Nanobody variants against a Laceyella TusA-related sulfurtransferase

The site on this TusA-related sulfurtransferase from Laceyella posed a problem of mixed chemistry, with aliphatic side chains scattered among polar and charged ones. Covering such a surface displaces water from both kinds, so a binder has to bury the greasy groups while giving the polar ones new partners.

Target sequence: MEANHVLDCKGLQCPIPLIQTKRTVERLSVNEILELHTTDPGALQDIPVWARANGHTIVKQQTDGSTYRFWIKKGRRED

Starting nanobody (VHH) sequence: DVQLVESGGGLVQPGGSLRLSCAASGFTISSYQMSWFRQAPGKEREFIGAILDYDDFTYYAVSEKGRFTISRDNSKNTLYLQMNSLRPEDTAVYYCAAPGPRRTSPHAEHFQYWGQGTLVTVSS

Predicted complex (target, then binder):
């Protein structure tokens, strides 16, 4: 799975990973994929909740030790 | 084609201040995350902070504790690092850097463009 942007937030504390994720996805085209890396365990709840609320899809999620990775596909807003 | 050139380093006494500059050519700094790193003797390059390419949002390494401020002047295509309350452990070569396209990171291994660095020595 190839991402259209890689956002590395390892070592960054709340709320920076979520803020950067939101800003990056907002600038992607529909169906483009953001690969997010973080070490903030709050992201395990925050990222899926945010993605669902905004119509985005987490197409892959992986945990390796203290590193959490999310592949987030930008959804289409209904208009 | 891309060049980053740091300046403003020098010898300063503990408690002092310095302002570093990074002049960019070959690209527009508002189009990239711009970051400062430093490298003390015998240590790996350490992330100091970044300013984002969209809205000038800044964030800093936790260890910095509010002594450093990053800014930029897009009309001069120049990045700045204001350093206050300097301590001997701030002695290092300071670098400005930008990641490659489609990447945002605080980690040195993901940065494609680097300046040559400017030495800051904090000593009494």
């Amino acid at each position: 799975m190839e991402a259209n942007h890689v956002l590395d937030c390892k070592g960054l504390q709340c709320p920076i990973p979520l803020i950067q994720t939101k800003r990056t996805v907002e600038r992607l085209s529909v169906n483009e994929i953001l690969e997010l890396h973080t070490t903030d365990p709050g992201a395990l709840q925050d990222i899926p909740v945010w993605a669902r609320a905004n119509g985005h899809t987490i197409v892959k999620q992986q945990t390796d030790g203290s590193t959490y990775r999310f592949w987030i596909k930008k959804g289409r807003r209904e208009d | 084609d891309v060049q980053l050139v740091e300046s403003g380093g020098g010898l300063v006494q503990p408690g002092g201040s310095l302002r570093l500059s990074c002049a960019a050519s070959g690209f527009t700094i508002s189009s990239y995350q711009m970051s400062w790193f430093r490298q003390a003797p015998g240590k790996e390059r350490e992330f100091i902070g970044a300013i984002l390419d969209y809205d000038d949002f800044t964030y800093y390494a936790v260890s910095e504790k509010g002594r450093f401020t990053i800014s930029r002047d897009n009309s001069k295509n120049t990045l700045y690092l204001q350093m206050n309350s300097l301590r001997p452990e701030d002695t290092a070569v300071y670098y400005c850097a930008a990641p490659g396209p489609r990447r945002t990171s605080p980690h040195a291994e993901h940065f494609q463009y680097w300046g040559q660095g400017t030495l800051v020595t904090v000593s009494s």

All structures and outcomes below were predicted by computer, and none was checked at the bench. Numbering ran sequentially along each chain and followed no antibody scheme. Each trial made two swaps in the binding loops (CDRs) of the parent, meaning the best design up to that point.

Trial 1. The swaps p.Leu52Arg in CDR2 and p.Arg103Tyr in CDR3 were made in the starting design, which had no reliable pose from which to read contacts. The variant ranked lower and was set aside. Its own placement was also uncertain, leaving no structural explanation.

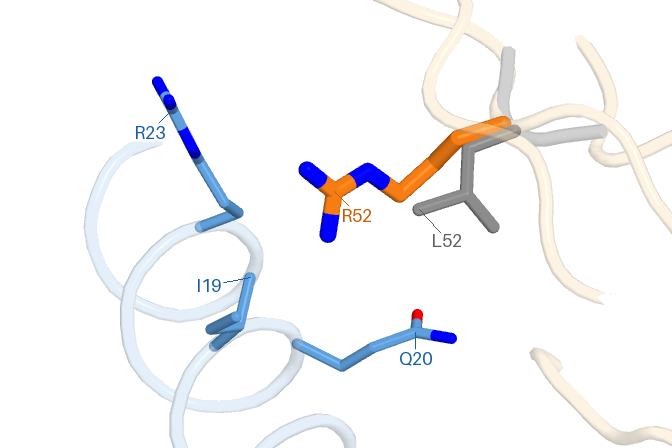
The p.Leu52Arg swap, with the old side chain in gray, the new one in orange and target residues Ile19, Gln20 and Arg23 in blue. Only one of the repeated predictions is pictured each time, with dashes for its possible hydrogen bonds; the text follows the consensus of the predictions, so the two can differ.

Trial 2. Here p.Leu52Arg was paired with p.Thr104Asp in CDR3, putting charges at two neutral positions whose contacts were unknown. Predicted binding was reduced, and the starting design remained the parent. Again no dependable pose emerged to show why.

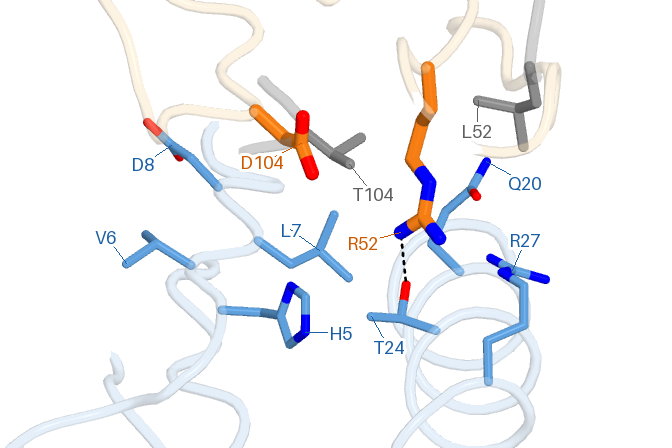
The p.Leu52Arg and p.Thr104Asp swaps with target residues His5 to Asp8, Gln20, Thr24 and Arg27.

Trial 3. The CDR3 swaps p.Arg103Tyr and p.Thr104Asp were combined, neither old residue having a defined partner. Predicted binding was essentially unchanged, so the parent was kept. In the variant, Tyr103 lay against target Val6 and Asp8, while Asp104 hydrogen-bonded to target His5 and paired its backbone with those of Val6 and Asp8. These contacts with a target strand were evidently not enough to lift this design.

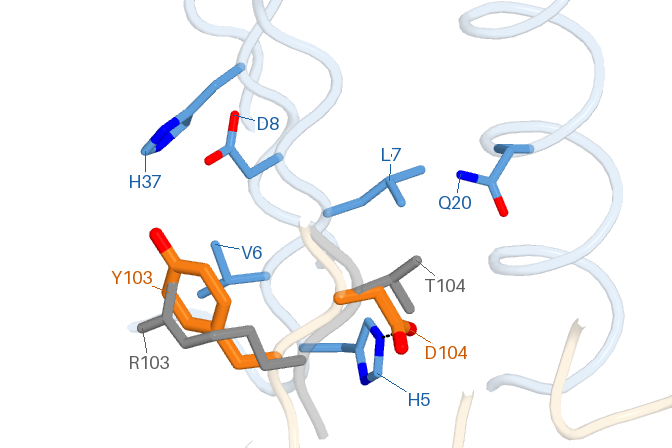
The p.Arg103Tyr and p.Thr104Asp swaps with target residues His5 to Asp8, Gln20 and His37.

Trial 4. Still in the unplaced starting design, p.Leu52Arg was joined by p.Pro99Leu at the base of CDR3. This variant ranked far higher and became the parent. Arg52 reached a target helix, resting on Gln20 and hydrogen-bonding to its side chain, its backbone and Thr24, a role suited to arginine's length and multiple donors. Leu99 made no lasting target contact, but removing proline's backbone constraint may have let CDR3 adopt a more suitable shape. Since Arg52 had appeared in two lower-ranking variants, any benefit from it seemed to depend on context, and neither swap was tested alone.

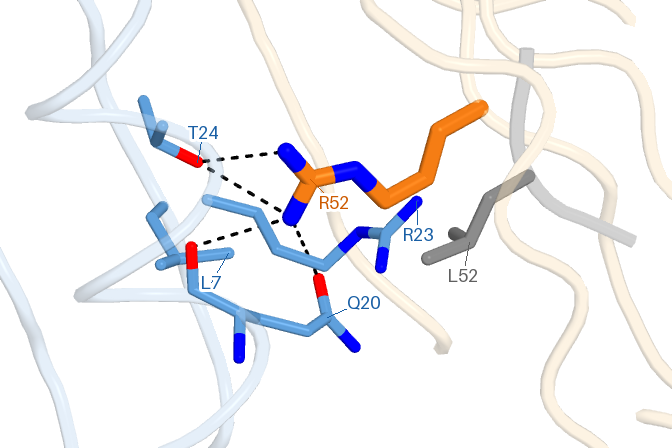
The p.Leu52Arg swap with target residues Leu7, Gln20, Arg23 and Thr24.

Trial 5. The pair p.Arg103Tyr and p.Thr104Asp was applied to the new parent. There, Arg103 only grazed target His5 and Val6, whereas Thr104 hydrogen-bonded to His5, lay against Leu7 and made backbone bonds with Val6 and Asp8. The variant outperformed the parent in silico, and both swaps were carried forward. Tyr103 settled on target Val6, Asp104 kept all of threonine's contacts, and binder Ser105 gained contact with target Asp8. An aromatic ring probably covered valine better than a flexible, charged chain did, although aspartate may also have contributed. The contrast with trial 3 suggested that the pair helped only once the nanobody was otherwise well seated.

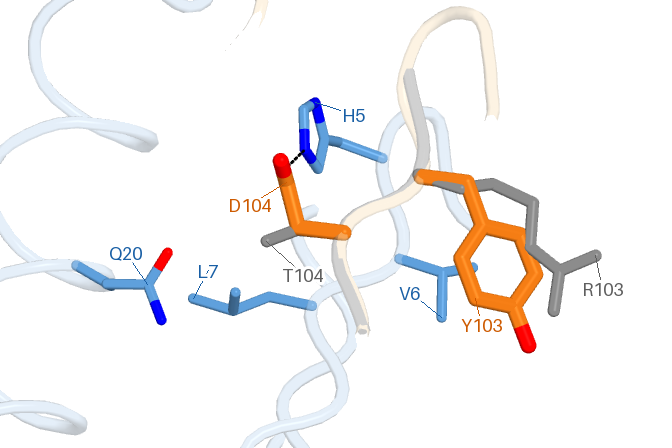
The p.Arg103Tyr and p.Thr104Asp swaps with target residues His5, Val6, Leu7 and Gln20.

Trial 6. The swaps p.Tyr103Asp and p.Pro106Leu replaced CDR3 rings that rested on target Val6 and Leu12, respectively. Predicted binding was greatly reduced, and the variant was dropped. It could not be placed reliably. Aspartate may have been a poor cover for valine and been repelled by target Asp8, while losing proline could have loosened the loop.

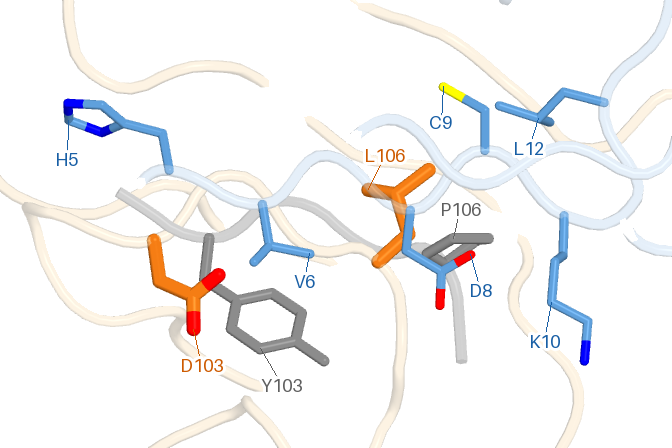
The p.Tyr103Asp and p.Pro106Leu swaps with target residues His5, Val6, Asp8, Cys9, Lys10 and Leu12.

Trial 7. Glycine entered both loops through p.Tyr59Gly and p.Asp104Gly. Tyr59 in CDR2 had covered target Leu12, Ile16 and Gln20, and Asp104 had engaged the target strand from His5 to Asp8. The variant ranked far below the parent, which stayed. No trustworthy pose remained, plausibly because glycine left a hydrophobic patch bare and made the strand-pairing backbone costlier to hold in order.

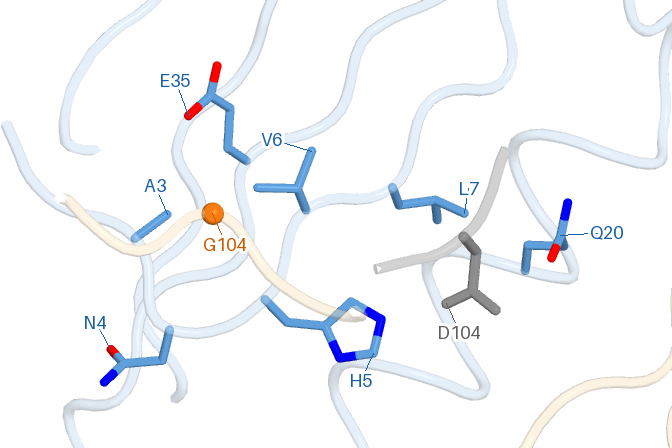
The p.Asp104Gly swap, laid onto the parent's pose, with target residues Ala3 to Leu7, Gln20 and Glu35.

Trial 8. This trial combined p.Arg102Phe with p.Pro106Leu in CDR3. Arg102 had formed a salt bridge with target Glu32, leaned on His5 and hydrogen-bonded to the backbones of Asn4 and Val6, while Pro106 had touched target Leu12. The variant was expected to be a weaker binder and was not kept. Phe102 retained only the backbone bond to Val6. Leu106 contacted target Cys9 and Leu12, and binder Ser105 gained a hydrogen bond to target Asp8, but binder Tyr59 lost touch with target Ile16. The loss of arginine's polar contacts probably outweighed the gains, though leucine may have had its own cost.

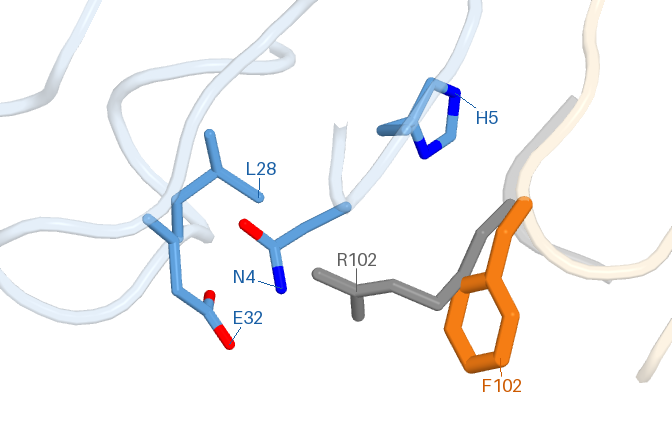
The p.Arg102Phe swap with target residues Asn4, His5, Leu28 and Glu32.

Trial 9. The swaps were p.Tyr54Asp and p.Arg102Gln. Tyr54 in CDR2 had lain against target His5, Thr24 and Arg27, and Arg102 had linked target Asn4, His5, Val6 and Glu32. The variant underperformed by a wide margin in silico and was discarded. Its placement became uncertain. Aspartate lacks tyrosine's broad face and glutamine cannot form a salt bridge, so either loss could have been responsible.

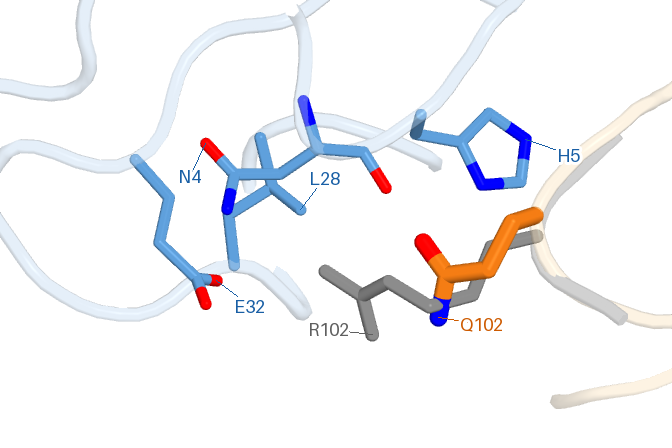
The p.Arg102Gln swap with target residues Asn4, His5, Leu28 and Glu32.

Trial 10. Together, p.Asp104Leu and p.Ser105Asp moved a negative charge one step along CDR3. Asp104 had bonded to target His5 and the strand backbone, and Ser105 had sat against target Asp8. Predicted binding fell sharply, and the parent was retained. The variant had no well-defined pose. Leucine's side chain cannot hydrogen-bond to histidine, and the new aspartate would probably have faced the like charge of Asp8.

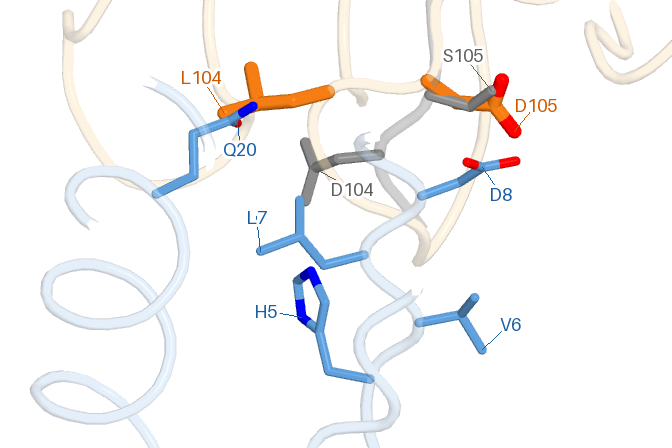
The p.Asp104Leu and p.Ser105Asp swaps, laid onto the parent's pose, with target residues His5 to Asp8 and Gln20.

Trial 11. With p.Ser105His and p.Pro106Tyr, aromatic rings replaced the residues touching target Asp8 and Leu12, respectively. The variant was expected to be a much weaker binder and went no further. No new contacts could be assigned with confidence. This stretch of CDR3 may have run too close to the target to accommodate two bulky rings.

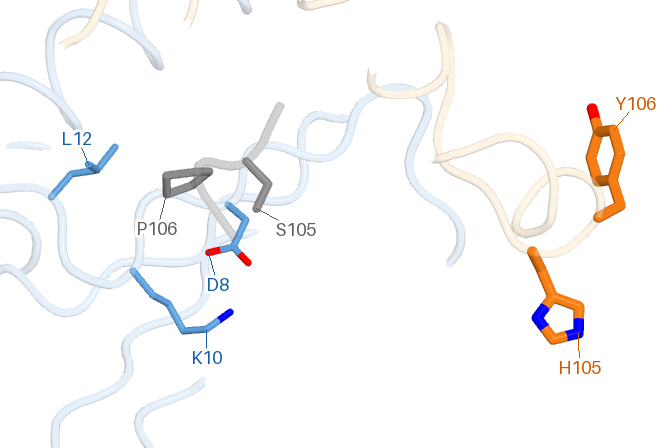
The p.Ser105His and p.Pro106Tyr swaps, laid onto the parent's pose, with target residues Asp8, Lys10 and Leu12.

Trial 12. CDR2 received p.Asp53Pro and p.Tyr59Ile. Asp53 had no persistent target partner, while Tyr59 covered target Leu12, Ile16 and Gln20. Predicted binding improved, making this variant the parent. Ile59 covered the same residues, and Pro53 likewise found no steady partner. Binder Arg52 gained contact with target Arg23, and target Asp8 gained a hydrogen bond from binder Ser105 and contact with Pro106. Binder Tyr54 and Phe57 lost touch with target His5 and Gln20, respectively. Proline may have stiffened CDR2 in a useful shape, and isoleucine plausibly suited the aliphatic patch, but their contributions could not be separated.

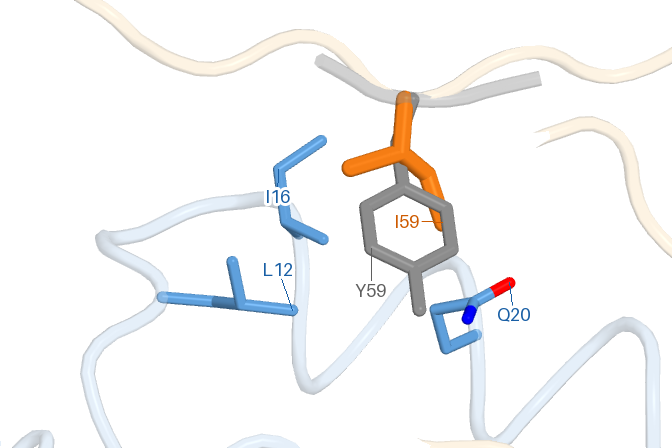
The p.Tyr59Ile swap with target residues Leu12, Ile16 and Gln20.

Trial 13. The swaps p.Pro106Val and p.His107Tyr altered neighbors in CDR3. Pro106 had rested on target Asp8 and Leu12, while His107 had hydrogen-bonded to Asp8 and the backbone of target Lys10, also lying against that lysine. The variant ranked far lower and was dropped. It lacked a reliable pose. The longer tyrosine may have failed to reproduce histidine's bonding geometry, and valine would have constrained the loop less than proline.

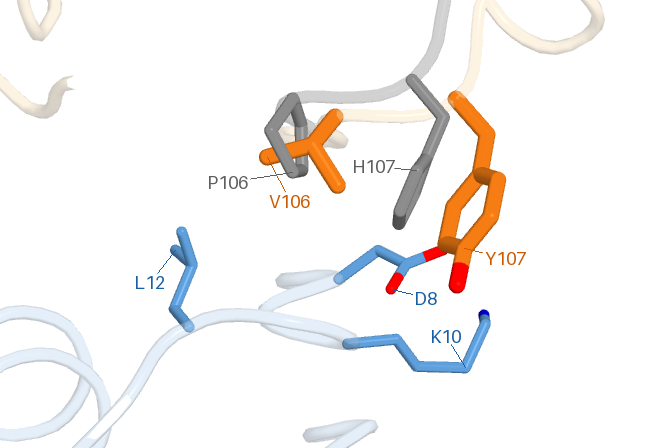
The p.Pro106Val and p.His107Tyr swaps with target residues Asp8, Lys10 and Leu12.

Trial 14. Two CDR2 side chains were enlarged by p.Asp55Glu and p.Phe57Trp. Asp55 had lain against target Arg23 in a salt bridge, and Phe57 had covered target Ile16, Ile19 and Arg23. The variant greatly underperformed in silico, leaving the parent in place. Glu55 kept the salt bridge without the close packing, and Trp57 exchanged Ile16 for target Gln20, while binder Arg52 lost its hydrogen bond and packing with Gln20. The larger ring may have crowded Arg52 away, although the longer acid could also have shifted the loop.

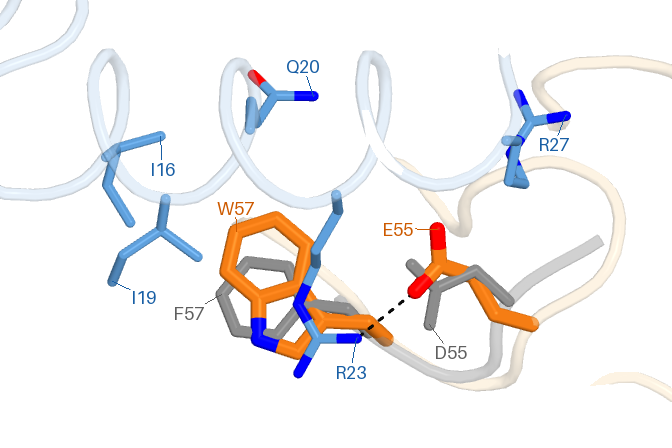
The p.Asp55Glu and p.Phe57Trp swaps with target residues Ile16, Ile19, Gln20, Arg23 and Arg27.

Trial 15. The swaps p.Tyr103Arg and p.Asp104Thr restored the starting residues where tyrosine touched target Val6 and aspartate engaged target His5 to Asp8. Predicted binding was reduced, so Tyr103 and Asp104 stayed. Arg103 and Thr104 kept the same partners, but binder Arg102 lost contact with target His5, and target Asp8 lost its hydrogen bond from Ser105 and contact with Pro106. Together with trial 5, this suggested that the tyrosine and aspartate pair worked partly by positioning its neighbors.

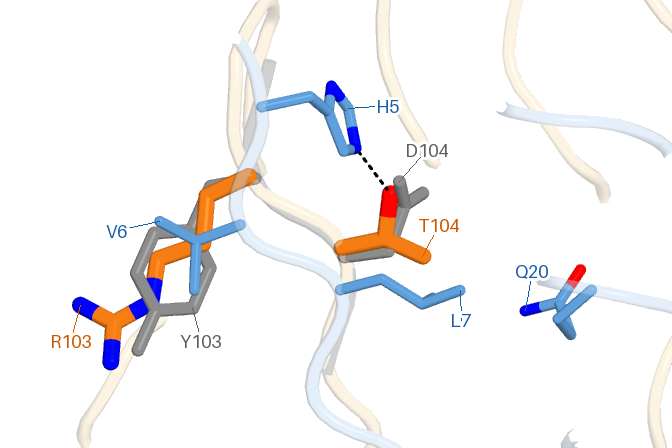
The p.Tyr103Arg and p.Asp104Thr swaps with target residues His5, Val6, Leu7 and Gln20.

Trial 16. Here p.Ile59Tyr accompanied p.His107Asn. Ile59 had covered target Leu12, Ile16 and Gln20, and His107 had engaged target Asp8 and Lys10. The variant ranked about level with the parent, which was kept. Tyr59 covered the same patch and added a hydrogen bond to Gln20, while Asn107 bonded to Asp8 but no longer reached Lys10. The gain and loss may have cancelled, or both may have mattered little.

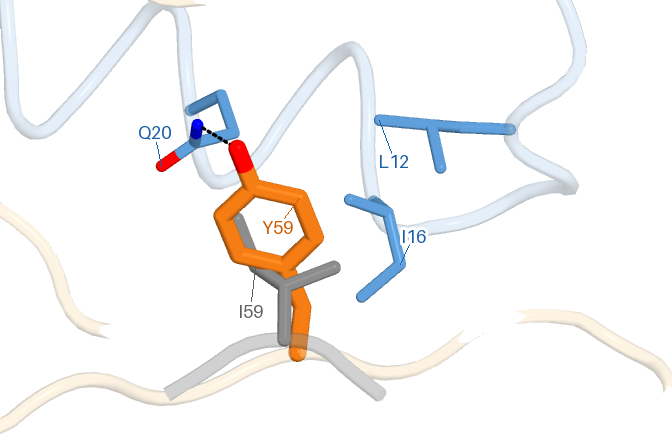
The p.Ile59Tyr swap with target residues Leu12, Ile16 and Gln20.

The best design overall came from trial 12 and ranked far above the start. It carried p.Leu52Arg, p.Asp53Pro, p.Tyr59Ile, p.Pro99Leu, p.Arg103Tyr and p.Thr104Asp.

Final sequence: DVQLVESGGGLVQPGGSLRLSCAASGFTISSYQMSWFRQAPGKEREFIGAIRPYDDFTIYAVSEKGRFTISRDNSKNTLYLQMNSLRPEDTAVYYCAALGPRYDSPHAEHFQYWGQGTLVTVSS

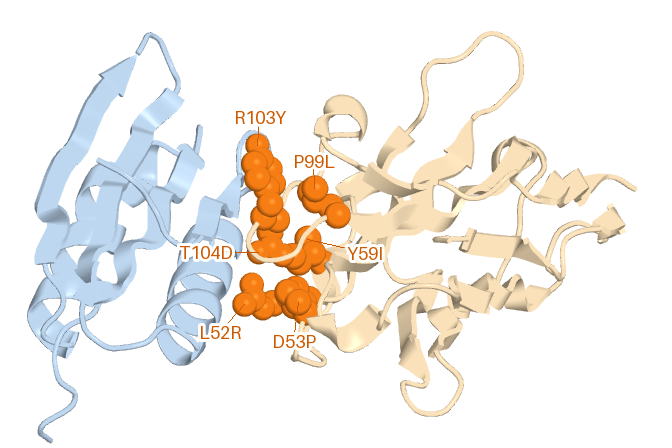
The whole final complex, with the target in pale blue, the binder in pale orange and the side chains that differ from the start as orange spheres.

The predictions favored a binder that covered the target's helical face with CDR2 and paired with its strand through CDR3. In CDR2, this meant arginine at 52 to hydrogen-bond with target Gln20 and Thr24, an aromatic ring at 54 against Arg27, and a short acid at 55 for Arg23. Phenylalanine at 57 and a substantial side chain at 59, either isoleucine or tyrosine, covered the target's Leu12, Ile16 and Ile19 patch.

In CDR3, the predictions favored backbone bonds from positions 102 and 104 to the target strand, with arginine at 102, tyrosine at 103 over target Val6, and aspartate at 104 beside target His5. A small neutral residue at 105, proline at 106 and a compact hydrogen-bonding residue at 107 fitted around target Asp8. Leucine at 99 and proline at 53 belonged to favored pairs and may have acted through loop shape.

The disfavored pairs introduced glycine at 59 and 104, acids at 54, 103 or 105, neutral residues at 102, replacements for Pro106, or extra bulk at 55 and 57. Because every swap came with a partner, these preferences were firmer for the pairs than for any single residue.